# Fitting a nanobody to the helices of YgiN

A helical surface that mixes greasy side chains with charged ones poses a chemical problem: a binder has to cover the hydrocarbon without cutting polar groups off from both water and partners. The surface here belonged to the quinol monooxygenase YgiN from Jiangella, and the binder was a nanobody. All structures and outcomes below are model predictions, untested by experiment.

Target sequence: MSEPFIFVSNHRVKEGRLEELCRLCREYADFVEANEPRAMGFRLSIDDDGPRLSHIIVQPDAAAMDEHLKMAHERIGAALELVDTTSVEVYGQPGPLLAEALRHNADMGVPVAIASERLGGFARPVAA

Starting nanobody: EVQLVESGGGLVQAGGSLRLSCVASGILTPHSFGAWYRQPPGNERDWVATIQPSNDTIADSVKGRFTVSRDNAKNTLYLQMNSLEPEDTATYYCWDRWMIIWGQGTLVTVSS

Here is the predicted structure of the unmutated complex.
Amino acid sequence: MSEPFIFVSNHRVKEGRLEELCRLCREYADFVEANEPRAMGFRLSIDDDGPRLSHIIVQPDAAAMDEHLKMAHERIGAALELVDTTSVEVYGQPGPLLAEALRHNADMGVPVAIASERLGGFARPVAA
Amino acid sequence: EVQLVESGGGLVQAGGSLRLSCVASGILTPHSFGAWYRQPPGNERDWVATIQPSNDTIADSVKGRFTVSRDNAKNTLYLQMNSLEPEDTATYYCWDRWMIIWGQGTLVTVSS
Repeated sequence: MSEPFIFVSNHRVKEGRLEELCRLCREYADFVEANEPRAMGFRLSIDDDGPRLSHIIVQPDAAAMDEHLKMAHERIGAALELVDTTSVEVYGQPGPLLAEALRHNADMGVPVAIASERLGGFARPVAA
Repeated sequence: EVQLVESGGGLVQAGGSLRLSCVASGILTPHSFGAWYRQPPGNERDWVATIQPSNDTIADSVKGRFTVSRDNAKNTLYLQMNSLEPEDTATYYCWDRWMIIWGQGTLVTVSS
């Protein structure tokens, strides 16, 4: 297995927007599943009390992550209107589009961590 | 093709005001999540402001002097610049979060 590229972000849900956000997130996840066959994993989760959204995506490489940004930009934008980003973490070397988005988050004071040196790891295929 | 086009730059005396516009063409959704950056001569691009549907953020260096707004019917973001100072001289760029694209820039020159 090649070295997966991992993106993690956390967000505070804006007041009164939780129901709308959950609907948009289900639609967004369905879109990615249907249209991005190279994505290795994709998770959107809301905490039990409902103020925090967590987003995890696992890609085969940085180029797949940049492709995701282009293909899903409308759905990403719609979700971002309903939350405030509180942190972003990247495991791998970001491509040019993601790097621009990370820079913007950092400019706004969002904690951004890029961990590009891999010390080890693996991903097992799921039996068909 | 999506393009961002900035306008409204020019020469202005210190203490004056300008309003910059950024029109998005070729996109289906309003330009609702964008930012203004500026690049002073010989320097890196600096973040100025971000506009979002429910809250805006402004860089400390221009807080109280610059404000942002949008007109969704015209698909346009604005940067209102008041009490301009010579250090505000820069090329001002619009950036769109949805498309992750830059405009070509508009030059603002503030004379003392």

Numbering runs sequentially along each chain, without an antibody scheme. Every substitution was made in the nanobody, on the best version so far, called the working design.

## Threonine 50 to phenylalanine

Thr50, in CDR2, hydrogen-bonded to the target's His104 and packed against it and Met108. The phenylalanine variant was predicted to bind far less avidly than the starting design and was dropped. No reliable pose emerged. The ring removed a hydroxyl and added bulk, probably more than this spot could hold.

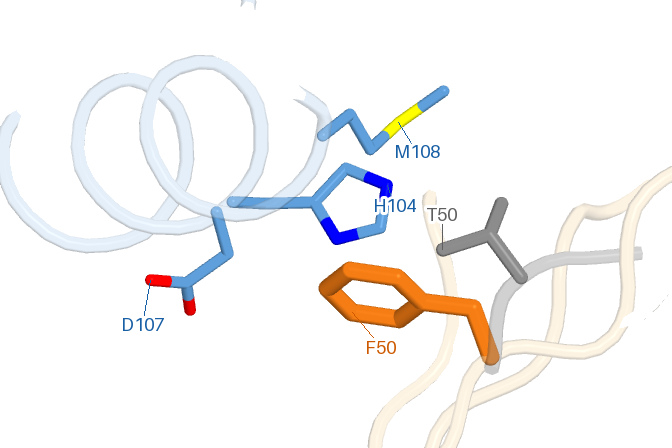
Threonine 50 to phenylalanine, with the old side chain gray, the new one orange and the target's His104, Asp107 and Met108 blue. Each close-up shows one of several predicted models, with close polar atoms joined by dashes; only those that persist from model to model count as bonds in the text.

## Isoleucine 100 to phenylalanine

Ile100, in CDR3, rested on the target's Leu69, Leu97 and Glu100. With phenylalanine there, the modelled nanobody engaged the target more strongly, and this became the working design. The ring lay against the leucines, perhaps covering their greasy surface better. The nanobody's Trp95 replaced Trp102 as hydrogen-bond partner to target Glu100, while its Ser32 lost a bond to target Glu81.

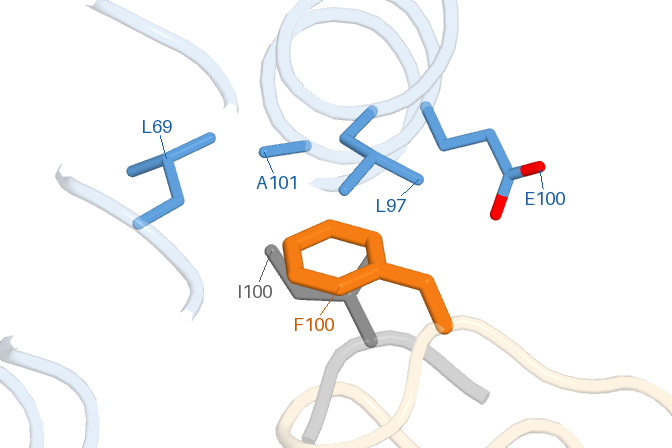
Isoleucine 100 to phenylalanine, beside the target's Leu69, Leu97, Glu100 and Ala101.

## Tryptophan 98 to glycine

Trp98, also in CDR3, leaned on the target's His73. Swapping it for glycine strengthened predicted binding, and the substitution was kept. Glycine only grazed target Leu69 and His73, so new contacts did not explain the gain. Shedding bulk, or freeing the backbone, may have let the loop settle better.

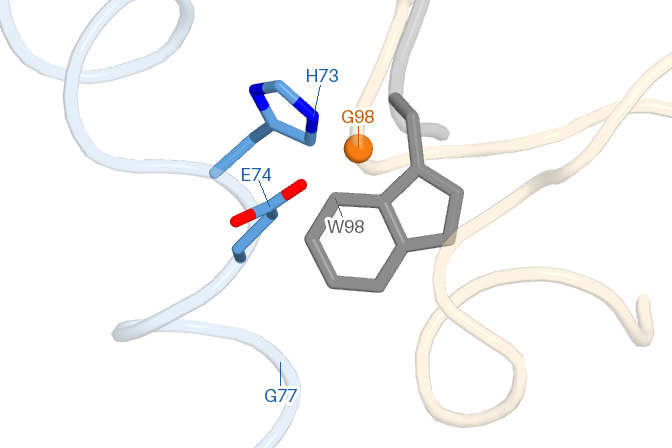
Tryptophan 98 to glycine, near the target's His73, Glu74 and Gly77.

## Proline 30 to alanine and threonine 50 to isoleucine

Pro30, in CDR1, had no consistent target contact, while Thr50 met the target's His104 and Met108. This variant seemed, in the model, to bind far more weakly than the working design and was discarded. It had no dependable pose. Isoleucine branches like threonine but is larger and lacks the hydroxyl, a plausible cause, though losing the rigid proline could also have mattered.

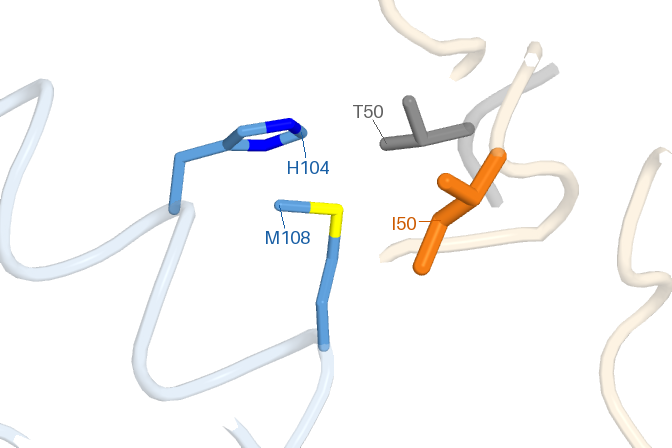
Threonine 50 to isoleucine, by the target's His104 and Met108.

## Histidine 31 to aspartate and glycine 98 to serine

His31, in CDR1, packed against the target's Gly77, Ala78 and Glu81 and hydrogen-bonded to that glutamate; Gly98 made only glancing contact. The predicted interaction suffered, so neither substitution stayed. Asp31 put a negative charge beside target Glu81, suggesting repulsion. Ser98 merely brushed target His73, and its share of the loss was unclear.

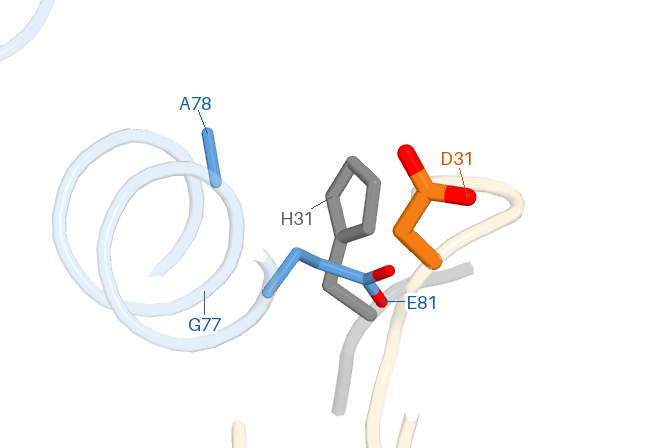
Histidine 31 to aspartate, against the target's Gly77, Ala78 and Glu81.

## Phenylalanine 33 to isoleucine and proline 53 to lysine

Phe33, in CDR1, by now had no steady target contact, and Pro53, in CDR2, sat against the target's Glu81. The variant was expected to bind more avidly and became the working design.

Ile33 packed on target Leu80, and Lys53 lay along Glu81, a reasonable place for a positive charge. The nanobody's Arg97 also gained packing on target Ala101 and hydrogen bonds to His104 and Asn105. The benefit may have been partly indirect, and neither substitution could be credited alone.

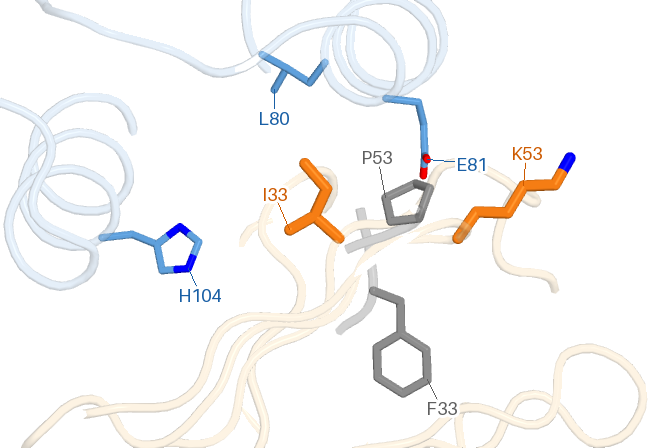
Proline 53 to lysine and phenylalanine 33 to isoleucine, with the old binder laid onto the new pose by the target's Leu80, Glu81 and His104.

## Phenylalanine 100 to tryptophan

Phe100 now covered the target's Leu69, Leu97, Glu100 and Ala101. The tryptophan variant engaged the target about as strongly in the prediction, and phenylalanine stayed. Tryptophan touched the same residues, and the nanobody's Arg97 added packing on target His104. The patch apparently accepted a larger ring without rewarding it.

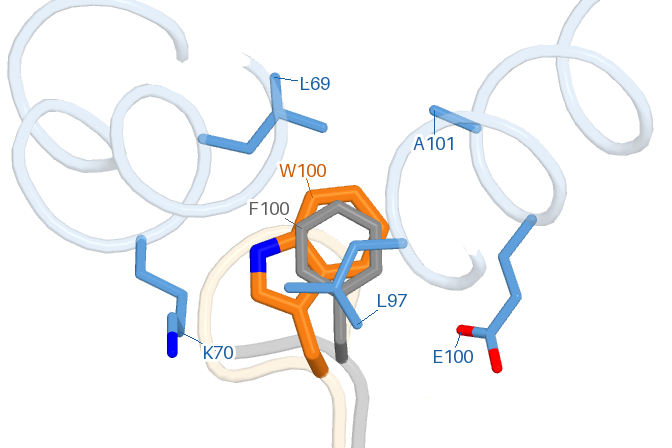
Phenylalanine 100 to tryptophan, among the target's Leu69, Lys70, Leu97, Glu100 and Ala101.

## Arginine 97 to glutamate and glycine 98 to lysine

In CDR3, Arg97 bonded to the target's His104 and Asn105 and packed on Ala101, while Gly98 skimmed Leu69 and His73. Together these substitutions greatly weakened computed binding and were rejected.

Glu97 scarcely reached target Leu80, Ala101 and His104, and Lys98 packed on His73. A hydrogen bond from the nanobody's Trp102 to target Glu100, present again in the working design, disappeared. Losing arginine's hydrogen-bond donors, crowding position 98, or both could have been responsible.

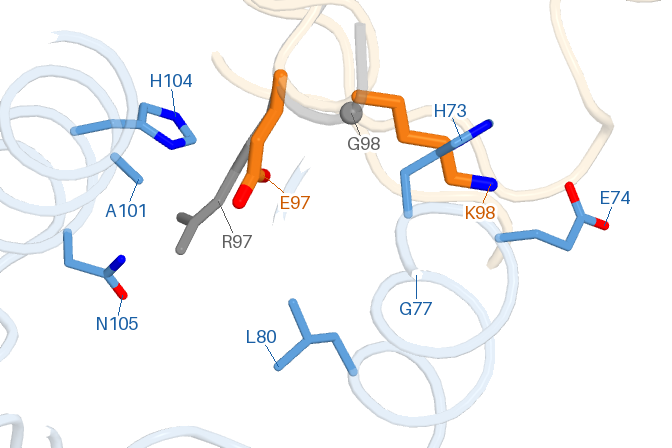
Arginine 97 to glutamate and glycine 98 to lysine, with the target's His73, Glu74, Gly77, Leu80, Ala101, His104 and Asn105.

## Threonine 50 to arginine

Thr50 still held its hydrogen bond to the target's His104, next to Met108. The arginine variant appeared to bind far more weakly in the model and was set aside.

Arginine kept the packing but lost the bond. The nanobody's Tyr37 came off target His104, and its Arg97 gave up packing on Ala101 and its bond to His104, touching Leu80 instead. The long side chain probably disturbed the whole arrangement around that histidine.

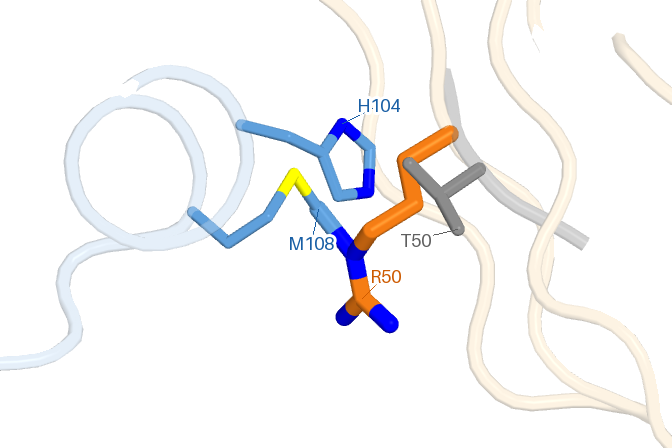
Threonine 50 to arginine, beside the target's His104 and Met108.

## Histidine 31 to asparagine and phenylalanine 100 to aspartate

His31 lay on the target's Gly77, Ala78 and Glu81, and Phe100 on the patch around Leu69 and Leu97. The modelled interaction suffered badly, leaving the working design in place. No convincing pose was found. Aspartate would bring a charge against leucines and near target Glu100, a likely penalty, although the asparagine's effect could not be separated.

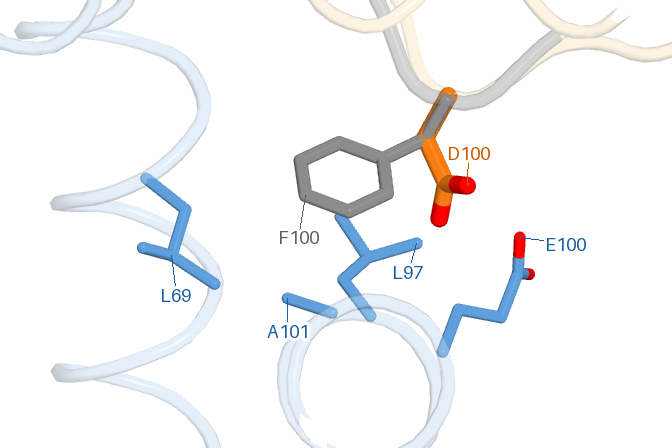
Phenylalanine 100 to aspartate, with the variant laid onto the earlier design's pose by the target's Leu69, Leu97, Glu100 and Ala101.

## Serine 54 to lysine and asparagine 55 to glutamate

In CDR2, Ser54 hydrogen-bonded to the target's Glu81 through side chain and backbone, and Asn55 just reached Lys14, in a target loop. The variant was predicted to bind more avidly, and both substitutions were carried forward.

Glu55 formed a salt bridge with target Lys14, while Lys54 had no lasting contact. The nanobody's Lys53 now made a salt bridge with target Glu81, and its Gln52 bonded to that residue's backbone. Better charge pairing plausibly explained the pair's gain.

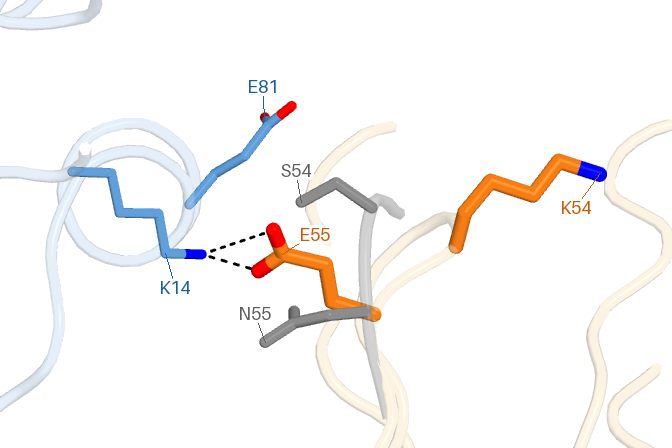
Asparagine 55 to glutamate and serine 54 to lysine, near the target's Lys14 and Glu81.

## Threonine 50 to glutamine and glutamate 55 to serine

Thr50 bonded to the target's His104, and Glu55 paired with its Lys14. In the prediction, this variant engaged the target much less strongly and was not kept.

Gln50 preserved threonine's contacts, and the nanobody's Tyr37 gained a bond to target His104. But Ser55 hardly touched Lys14, and the nanobody's His31 and Gln52 lost hydrogen bonds to the helix bearing Gly77 and Glu81. The missing salt bridge, glutamine's extra length, or both may have outweighed what was retained.

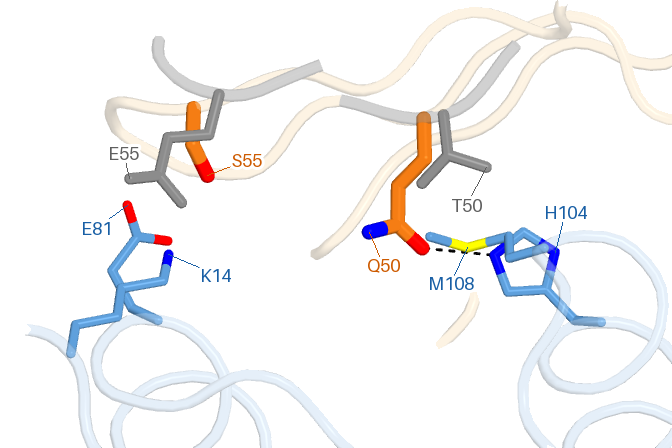
Threonine 50 to glutamine and glutamate 55 to serine, with the target's Lys14, Glu81, His104 and Met108.

## Glycine 98 to histidine

Gly98 was only lightly in touch with the target's Leu69 and His73. Histidine sharply weakened predicted binding, so glycine remained. The variant had no trustworthy pose. As with the earlier side chains here, the result suggested a loop that needed glycine's small size or backbone freedom.

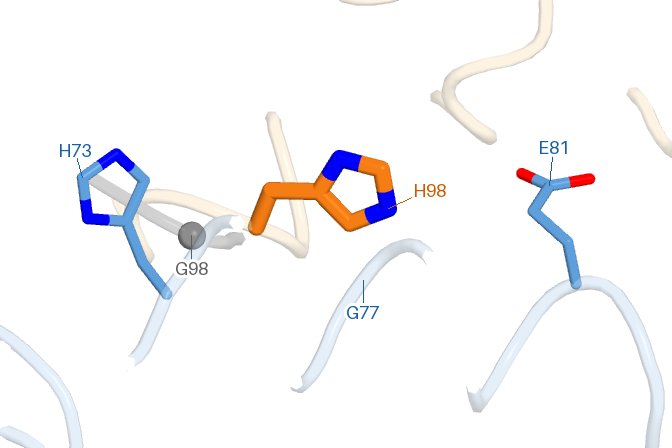
Glycine 98 to histidine, near the target's His73, Gly77 and Glu81.

## Threonine 50 to leucine

Thr50 combined a hydrogen bond to the target's His104 with packing on Met108. Judging by the model, the leucine variant bound far more weakly, and it was dropped. No pose was well supported. Every replacement tried here, polar or greasy, was larger than threonine, pointing to limited room as a shared cause.

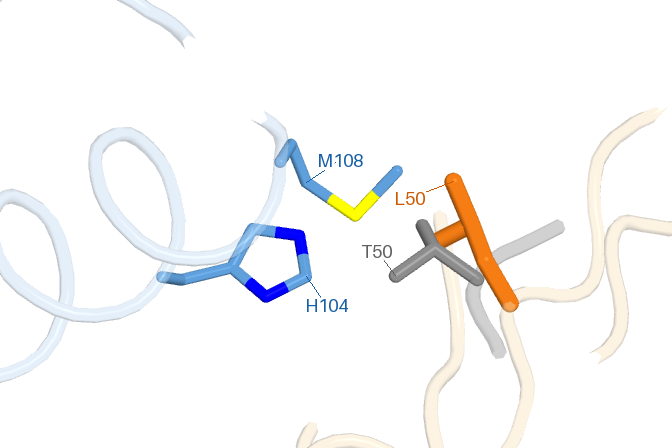
Threonine 50 to leucine, against the target's His104 and Met108.

## Alanine 35 to histidine

Ala35, at the end of CDR1, made only faint contact with the target's His104. With histidine, the computed interaction suffered severely, and alanine was retained. The model could not place this variant reliably. The ring may have crowded target His104 or the nanobody's own side chains around it.

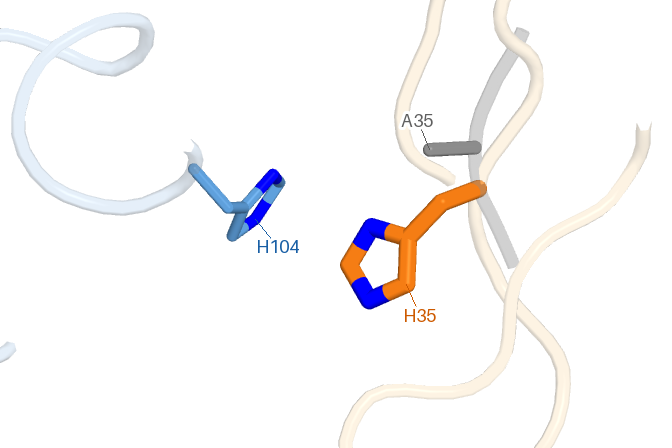
Alanine 35 to histidine, facing the target's His104.

## Arginine 97 to tryptophan

Arg97 lay on the target's Ala101 and hydrogen-bonded to His104 and Asn105. The tryptophan variant was expected to bind far less avidly and was rejected.

The ring packed on target His73, Ile76 and Ala101 without those bonds. The nanobody's Gln52 also lost its bond to the backbone of target Glu81, and its Phe100 came off target Glu100. Greasy contact apparently could not replace arginine's polar reach.

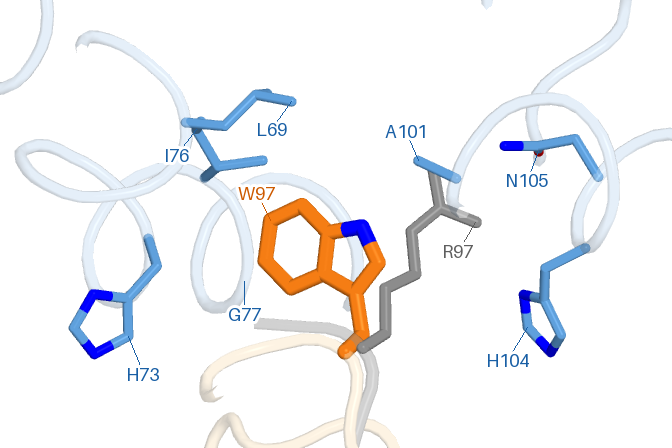
Arginine 97 to tryptophan, among the target's Leu69, His73, Ile76, Gly77, Ala101, His104 and Asn105.

## Histidine 31 to tyrosine

His31 rested on the target's Gly77 and Ala78 while bonding to Glu81. The modelled tyrosine variant engaged the target less strongly, so histidine stayed.

Tyrosine kept the packing but not the bond. The nanobody's Gln52 lost its hold on target Gly77 and Glu81, although Lys53 gained a backbone bond to Glu81. Its Lys54 and Glu55 approached like charges, the target's Arg17 and Asp84 respectively. The larger ring may have nudged CDR2 out of position.

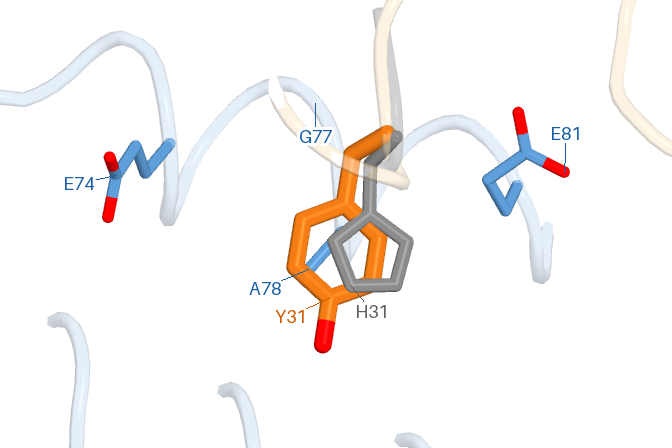
Histidine 31 to tyrosine, beside the target's Glu74, Gly77, Ala78 and Glu81.

## Threonine 29 to isoleucine and phenylalanine 100 to lysine

Thr29, in CDR1, touched the target's Glu74, and Phe100 covered its leucine patch. The paired substitutions greatly weakened predicted binding and were discarded. No credible pose remained. Like aspartate, lysine would put a charge on a greasy surface, though the isoleucine may have contributed.

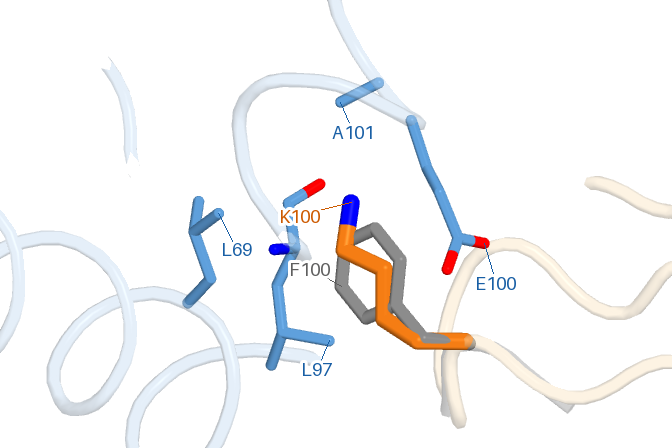
Phenylalanine 100 to lysine, with the variant laid onto the earlier design's pose by the target's Leu69, Leu97, Glu100 and Ala101.

## What this target wants

The best design overall carried Ile33, Lys53, Lys54, Glu55, Gly98 and Phe100. It was predicted to bind far better than the starting nanobody, with a confidently modelled interface.

Final nanobody: EVQLVESGGGLVQAGGSLRLSCVASGILTPHSIGAWYRQPPGNERDWVATIQKKEDTIADSVKGRFTVSRDNAKNTLYLQMNSLEPEDTATYYCWDRGMFIWGQGTLVTVSS

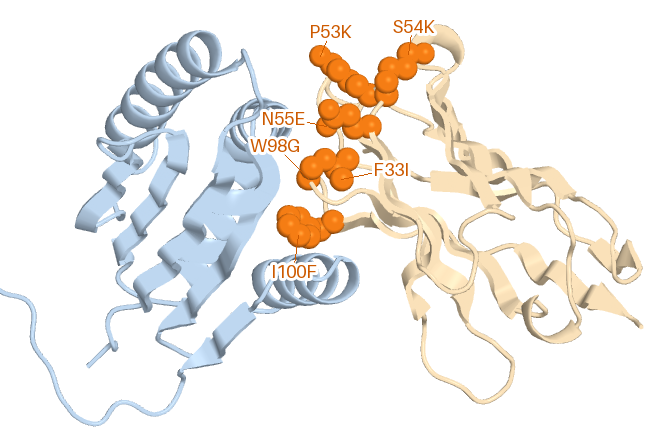
The whole final complex, with the target pale blue, the binder pale orange and side chains that differ from the start as orange spheres.

Around the target's His104, the predictions favored small, polar threonine at nanobody position 50, alanine at 35, and arginine at 97 reaching on to Asn105. The nanobody's Tyr37, Arg45, Trp47, Trp95 and Trp102 also held this helix, though they were never varied.

For the target's Leu69 and Leu97, the predictions favored an aromatic ring at position 100, with glycine nearby at 98. Along the helix bearing target Glu81, they favored histidine at 31 and, as changes made in pairs, isoleucine at 33, lysine at 53, and glutamate at 55 reaching target Lys14.

They argued against bulk at nanobody positions 35, 50 and 98, and against giving up Arg97. Less directly, since those variants carried other changes, they discouraged a charge at 100 or an acid at 31.